# Fitting a minibinder to a Spirosoma receiver domain

How can one helix cover a surface that is partly oily and partly charged? This site, on a response regulator receiver domain-containing protein from Spirosoma, sets aromatic rings and leucines beside a cluster of aspartates and a lysine. A binder has to bury the nonpolar groups without leaving charges cut off from water and unpaired.

Target sequence: MEDFTTPTVWLVDDDEDDQQFICSAFLNGDPSIHIRTLDDGEELLPALANCEQLPRLILLDINMPRQNGFETLEALRNSPAFAHLPVIMLTTSSADEDRQRSLRLGANQFMTKPLSYEQLRQMAHALSEQWALI

Starting minibinder, 73 residues: SYEGILEKKFKNMEEFLEYLYELVKDEGDLLADSYYIKQNFKFWTEDNGYGGEEHAEERKRLLDKYIKRLENR

This is the structural model for those sequences.
Amino acid sequence: MEDFTTPTVWLVDDDEDDQQFICSAFLNGDPSIHIRTLDDGEELLPALANCEQLPRLILLDINMPRQNGFETLEALRNSPAFAHLPVIMLTTSSADEDRQRSLRLGANQFMTKPLSYEQLRQMAHALSEQWALI
Amino acid sequence: SYEGILEKKFKNMEEFLEYLYELVKDEGDLLADSYYIKQNFKFWTEDNGYGGEEHAEERKRLLDKYIKRLENR
Repeated sequence: MEDFTTPTVWLVDDDEDDQQFICSAFLNGDPSIHIRTLDDGEELLPALANCEQLPRLILLDINMPRQNGFETLEALRNSPAFAHLPVIMLTTSSADEDRQRSLRLGANQFMTKPLSYEQLRQMAHALSEQWALI
Repeated sequence: SYEGILEKKFKNMEEFLEYLYELVKDEGDLLADSYYIKQNFKFWTEDNGYGGEEHAEERKRLLDKYIKRLENR
């Protein structure tokens, strides 16, 4: 079987548990989905520069110790080769200030991590459909 | 603001975790129950003054205690 154009979502989040929960939610809905995880925002641009296939969607957490999500988003939007990539902030913050700052920096959407796993699965399913990740 | 089952105030982190555990103890889905407890605890601690570095060890200790209770049910 050939898989010519399987889309990839990248998840940038330093919380190992959240990485596992989010990946599980996507894979539960579609076991064939391609998910790549990065452990800190500082890894994003180097990984983009070295990948063979650009992600169709980047899910970006805000609270990361080396390079936070705001700094990462700003760096991404200032990189001409990658400035067009879709970014959804996916974070524990529900603060309006964080939402407004994310949108000003060029995030496509701001989403607060759901409080239940069922809601996380529903979010993953909706994102998979909206961004053609399957 | 939301009113309803959450009008109750909790004295401390352990009381809140006990409440969360009671909500899920009979569900039997370790992954979903663990996510529920971890996420709701994270949000509550941030909203209630327990999110800072000075509480980090106690947050971890208490959360680990309750996740182990889930695993052993």

All structures and binding effects described here are computed predictions, not measurements. Each mutant is made from and compared with the reference, the best design so far, and its changes carry forward only if it ranks higher. Every change lies in the binder's third helix.

## Y35K

Q: Binder Tyr35 lies against target Phe21, Leu120 and the stretch from Pro114 to Tyr117, and hydrogen-bonds to the Pro114 backbone. What does lysine do here?

A: The mutant ranks far lower, with no reliable bound structure. Lysine probably cannot replace the broad ring, and its charge would be costly to bury.

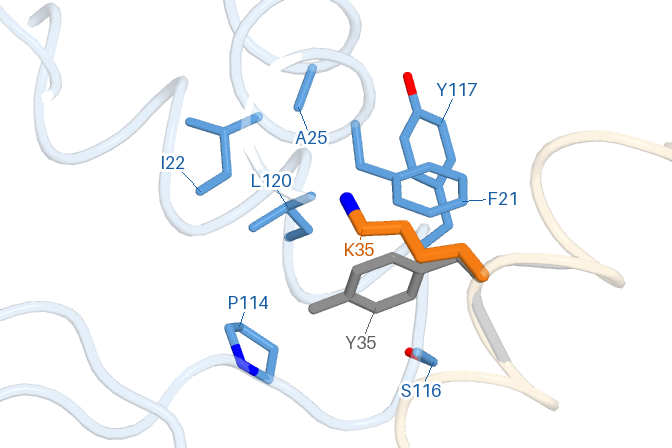
Y35K overlaid on the reference pose, with the old side chain gray, the new one orange and target residues, including Phe21, Pro114 and Tyr117, blue. These views use one predicted model apiece and draw its polar contacts as dashes; a bond that most other predictions lack is treated as absent in the text.

## Y36I

Q: Binder Tyr36 only grazes target Leu115. How does isoleucine compare?

A: It is far inferior by the score, and the binder's placement becomes uncertain. So slight a contact does not explain this, though a β-branched side chain may suit the helix poorly.

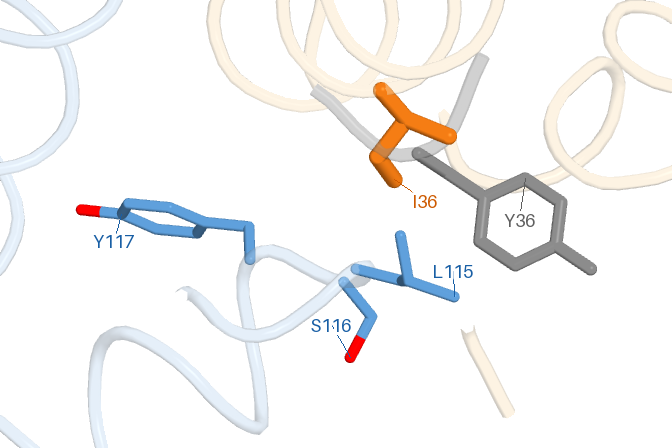
Y36I near target Leu115, Ser116 and Tyr117.

## Q39Y

Q: Binder Gln39 rests on Leu115 in a target loop. What happens with tyrosine?

A: The mutant ranks worse. Tyr39 hydrogen-bonds to target Asp18 and touches Thr92, Lys113 and Leu115, while binder Tyr2 also reaches Leu115. However, binder Lys38 and Lys42 lose their respective salt bridges to target Asp17 and Asp15, and binder Asn40 loses its hydrogen bond to the target backbone. These losses seem to outweigh the additions.

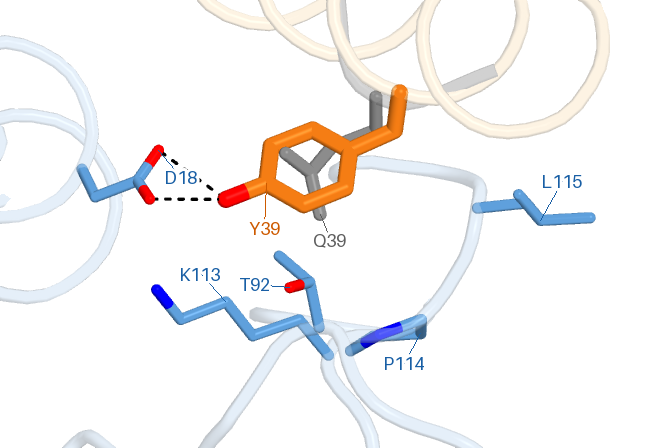
Q39Y with target Asp18, Thr92, Lys113 and Leu115.

## N40W and F43M

Q: Binder Asn40 touches target Leu115 and hydrogen-bonds to its backbone, while binder Phe43 covers target Thr92, Thr112 and Leu115. How do tryptophan and methionine fare?

A: The predicted loss is large, and no dependable complex emerges. Tryptophan may sacrifice the backbone bond, but the two effects cannot be separated.

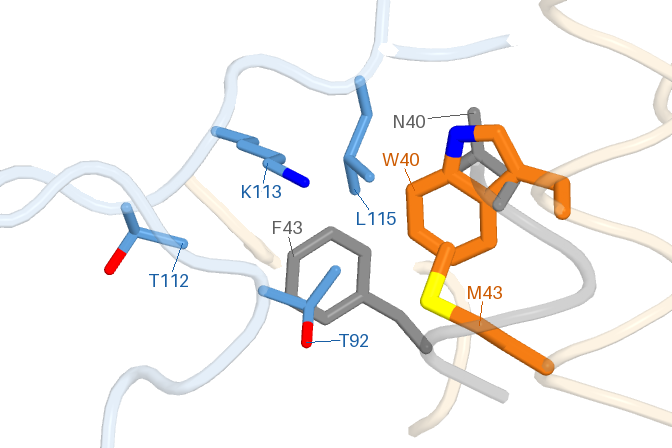
N40W and F43M beside target Thr92, Thr112 and Leu115.

## Y36F and K38R

Q: Binder Tyr36 skims target Leu115, and binder Lys38 forms a salt bridge with target Asp17 while leaning on Phe21. What do phenylalanine and arginine bring?

A: This mutant ranks higher and becomes the reference. Phe36 still makes little contact, whereas Arg38 keeps both of lysine's interactions and also packs against Asp17. Its flat guanidinium group may suit this junction of acid and ring, though neither change is tested alone.

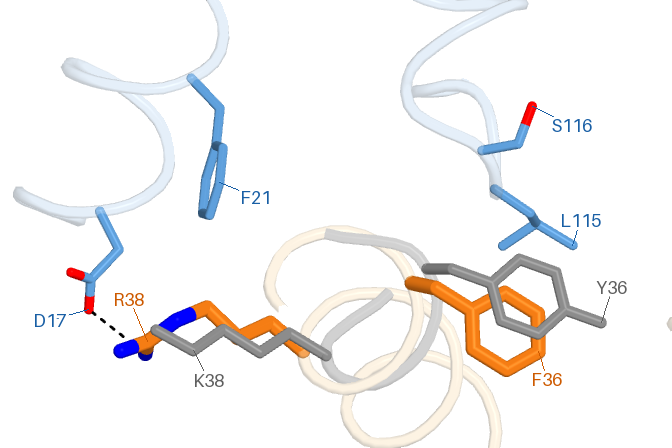
Y36F and K38R with target Asp17, Phe21 and Leu115.

## L31M and R38S

Q: Binder Leu31 meets target Phe21 and Tyr117, and binder Arg38 engages target Asp17 and Phe21. What follows from methionine and serine?

A: The pair ranks far worse, without a trustworthy docked structure. Serine is short and cannot form the salt bridge, a plausible cause, but methionine may contribute.

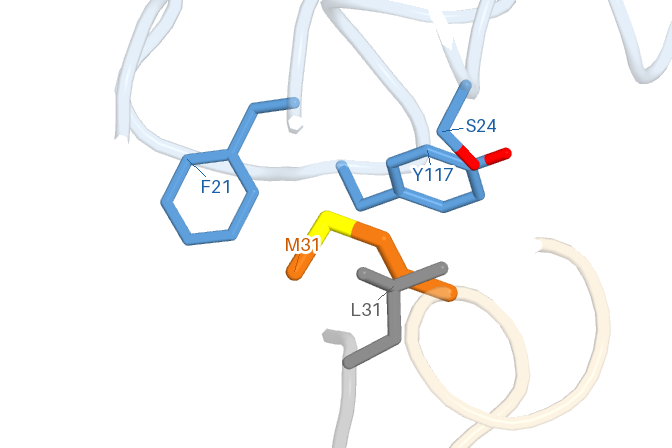
L31M near target Phe21, Ser24 and Tyr117.

## Q39Y and F43H

Q: Binder Gln39 and Phe43 share target Leu115, with Phe43 also reaching target Thr92 and Thr112. How do tyrosine and histidine compare?

A: They are far inferior by the score, and the binding geometry is unresolved. Tyrosine was already unfavorable alone, and a more polar ring beside Leu115 may add to the cost.

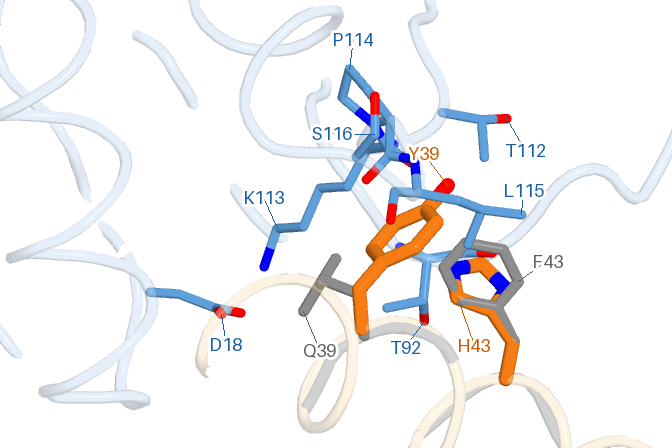
Q39Y and F43H overlaid on the reference pose, with target Asp18, Thr92 and Leu115.

## A32W and F36Y

Q: In the reference, binder Ala32 lightly touches target Tyr117, as binder Phe36 does target Leu115. What if they become tryptophan and tyrosine?

A: A large predicted loss follows, with no reliable placement. The starting design accommodates Tyr36, so crowding by tryptophan is the likelier, though unproven, cause.

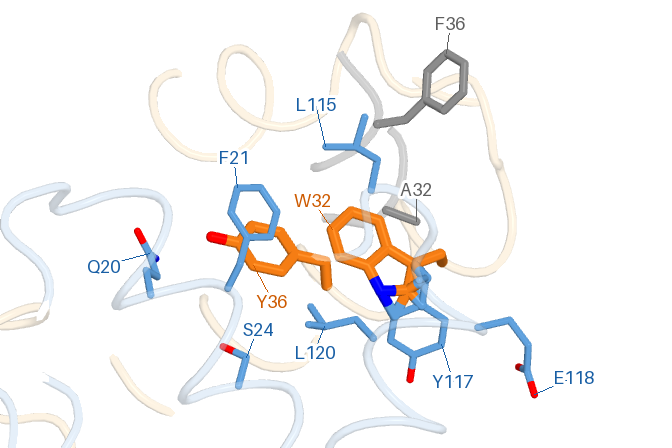
A32W and F36Y near target Phe21, Leu115 and Tyr117.

## Y35N and Q39K

Q: Binder Tyr35 spans the target patch around Phe21, Pro114 and Tyr117, and binder Gln39 adjoins target Leu115. How do asparagine and lysine fare?

A: The mutant ranks far lower and lacks a credible bound arrangement. Removing the ring probably hurts, as in Y35K, although Lys39 may share responsibility.

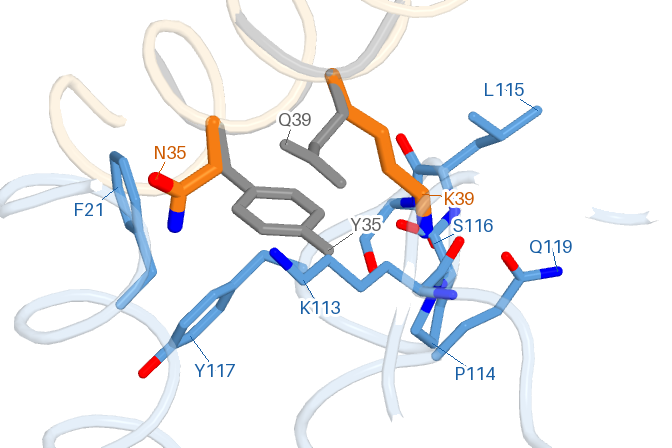
Y35N and Q39K overlaid on the reference pose, with target Phe21, Lys113, Pro114 and Tyr117.

## Q39R

Q: Binder Gln39 offers target Leu115 a neutral neighbor. What is the effect of arginine?

A: It ranks lower. Arg39 retains the Leu115 contact and forms a salt bridge with target Asp18, but presses against the target's positive Lys113. Binder Lys42 loses its own bridge to Asp18, along with its proximity to Lys113, and binder Phe43 leaves target Thr112. Arginine appears to take over an existing partner instead of adding one.

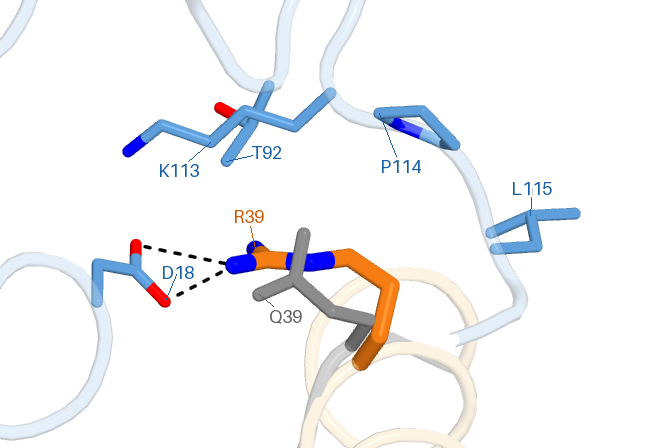
Q39R with target Asp18, Lys113 and Leu115.

## Q39W and K42Q

Q: Binder Gln39 touches target Leu115, while binder Lys42 pairs with target Asp15 and Asp18, contacts Thr92 and lies near Lys113. What do tryptophan and glutamine do?

A: Together they rank far worse, leaving the complex poorly defined. Added bulk, lost charge or both could be responsible.

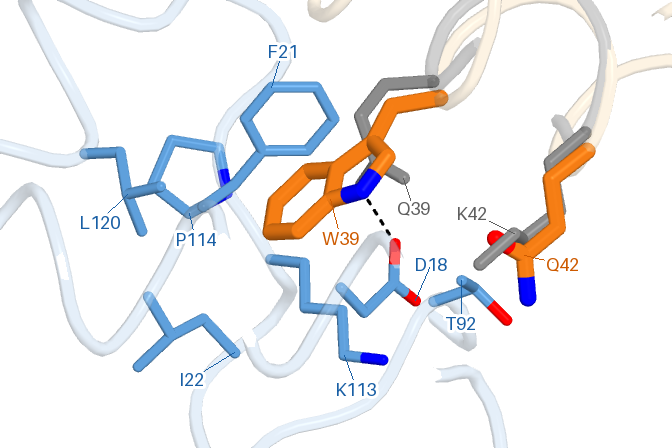
Q39W and K42Q near target Asp18, Phe21, Thr92 and Lys113.

## L31V and Q39R

Q: Binder Leu31 sits on target Phe21 and Tyr117, and binder Gln39 on target Leu115. How does valine combine with arginine?

A: The result is a predicted loss. Val31 keeps both aromatic contacts, and Arg39 again pairs with target Asp18 close to Lys113. Binder Lys42 loses Asp18, and binder Phe43 loses target Thr92. The resemblance to Q39R alone suggests that arginine accounts for much of the cost.

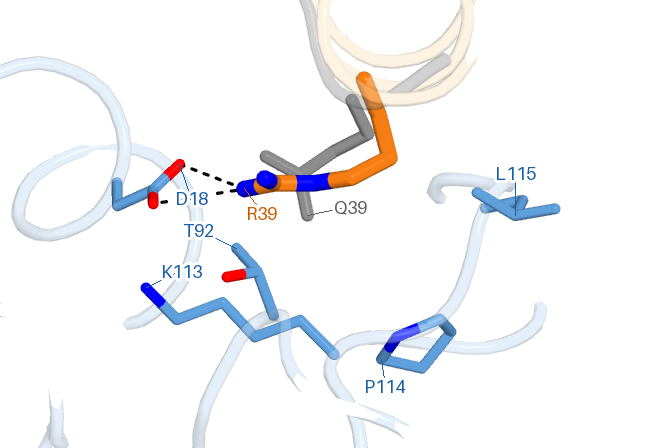
Q39R beside target Asp18, Thr92 and Lys113.

## L31I

Q: Binder Leu31 contacts the rings of target Phe21 and Tyr117. How does its isomer, isoleucine, compare?

A: The ranking is essentially unchanged, and the reference keeps leucine. Ile31 meets the same rings, suggesting some latitude in the shape of this nonpolar side chain.

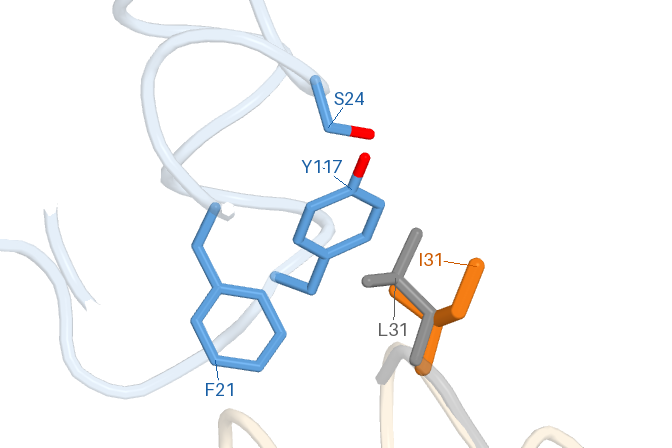
L31I with target Phe21, Ser24 and Tyr117.

## K42Q

Q: Binder Lys42 bridges target Asp15 and Asp18, but also sits near the like charge of target Lys113. What does glutamine alone do?

A: It is far inferior by the score, with no dependable bound structure. The salt bridges probably matter more than any repulsion relieved. This change could by itself explain the earlier result with Q39W.

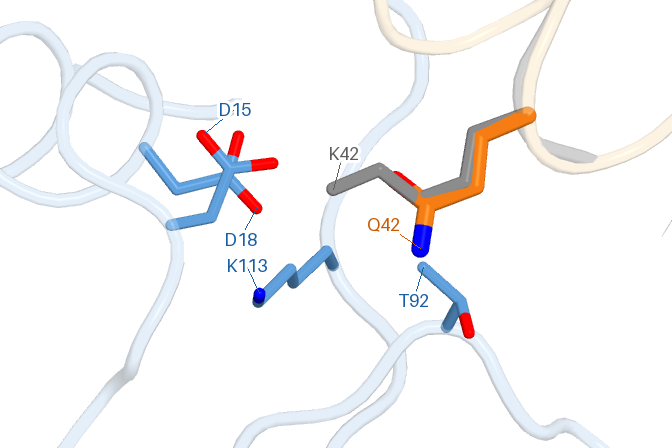
K42Q overlaid on the reference pose, with target Asp15, Asp18, Thr92 and Lys113.

## R38K and Q39N

Q: Binder Arg38 contacts target Asp17 and Phe21, and binder Gln39 contacts target Leu115. How do the chemically similar lysine and asparagine fare?

A: They rank far lower, and the binder's position is uncertain. Lys38 forms its salt bridge in the starting design, so suspicion falls on the shorter, less helix-friendly asparagine, though its effect is not isolated.

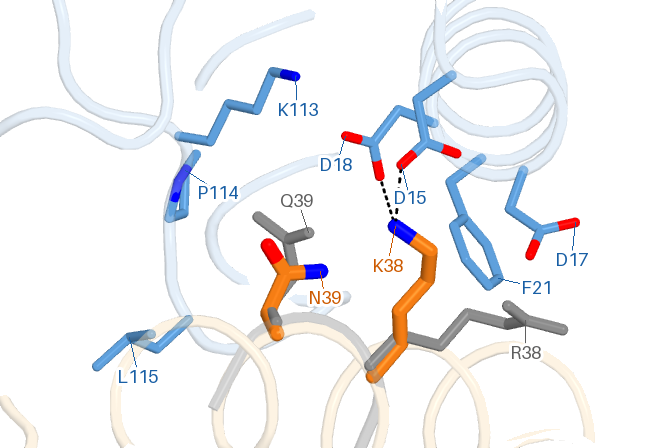
R38K and Q39N near target Asp17, Phe21 and Leu115.

## S34A

Q: Binder Ser34 lies against target Phe21. What happens when alanine removes its hydroxyl?

A: The predicted loss is large, with no convincing complex. The contacts do not explain it, since serine makes no identified hydrogen bond to the target and alanine usually suits helices.

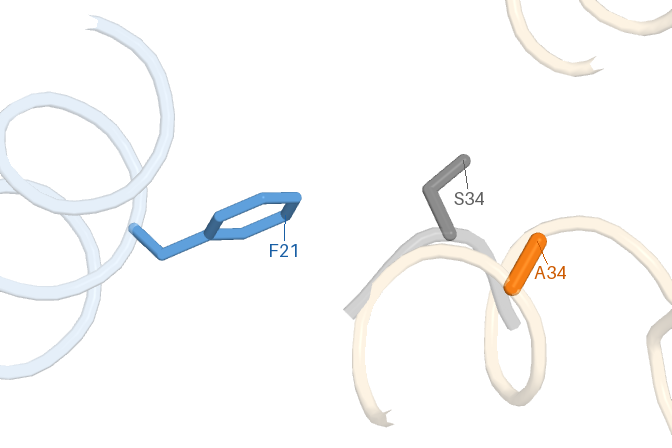
S34A overlaid on the reference pose, beside target Phe21.

## F43V

Q: Binder Phe43 spreads over target Thr92, Thr112 and Leu115. How does the smaller valine compare?

A: It is superior by the score and becomes the reference. Val43 merely brushes Leu115, so added contact is not the explanation. A smaller side chain may let the helix settle more comfortably against the target loops.

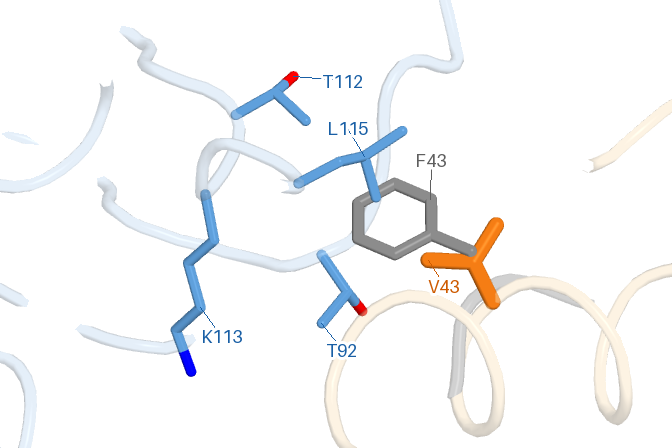
F43V with target Thr92, Thr112, Lys113 and Leu115.

## The resulting design: Y36F, K38R and F43V

The best design in the series carries these three changes. It ranks far better than the start, and its interface is predicted with confidence.

Final sequence: SYEGILEKKFKNMEEFLEYLYELVKDEGDLLADSYFIRQNFKVWTEDNGYGGEEHAEERKRLLDKYIKRLENR

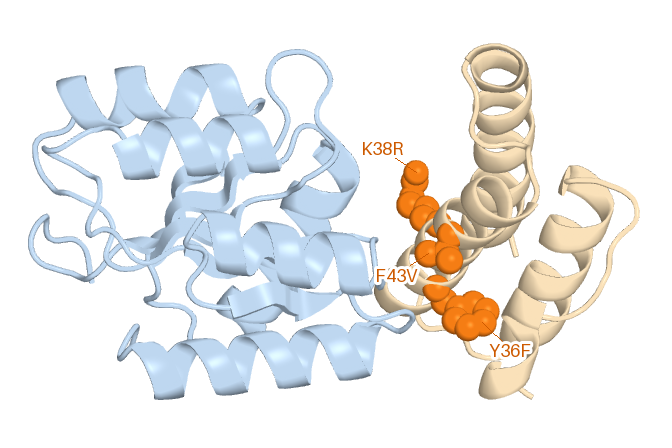
The whole final complex, with the target pale blue, the binder pale orange and the Y36F, K38R and F43V side chains as orange spheres.

## What does this target want from a binder?

The predictions favor a nonpolar center with positive charges alongside. Binder Tyr35 covers the patch around target Phe21 and Tyr117, supported by leucine or isoleucine at binder position 31. Binder Tyr35 and Asn40 hydrogen-bond to the target backbone at Pro114 and Leu115, respectively. Binder Arg38 pairs with target Asp17, and binder Lys42 with target Asp15 and Asp18.

Elsewhere on the binder, the predictions favor modest side chains, namely Ala32, Ser34, Gln39 and Val43, and an aromatic ring at position 36. They argue against removing the Tyr35 ring, the Ser34 hydroxyl or the Lys42 charge. They also disfavor tyrosine or arginine at position 39, where new contacts with target Asp18 come at the expense of existing salt bridges.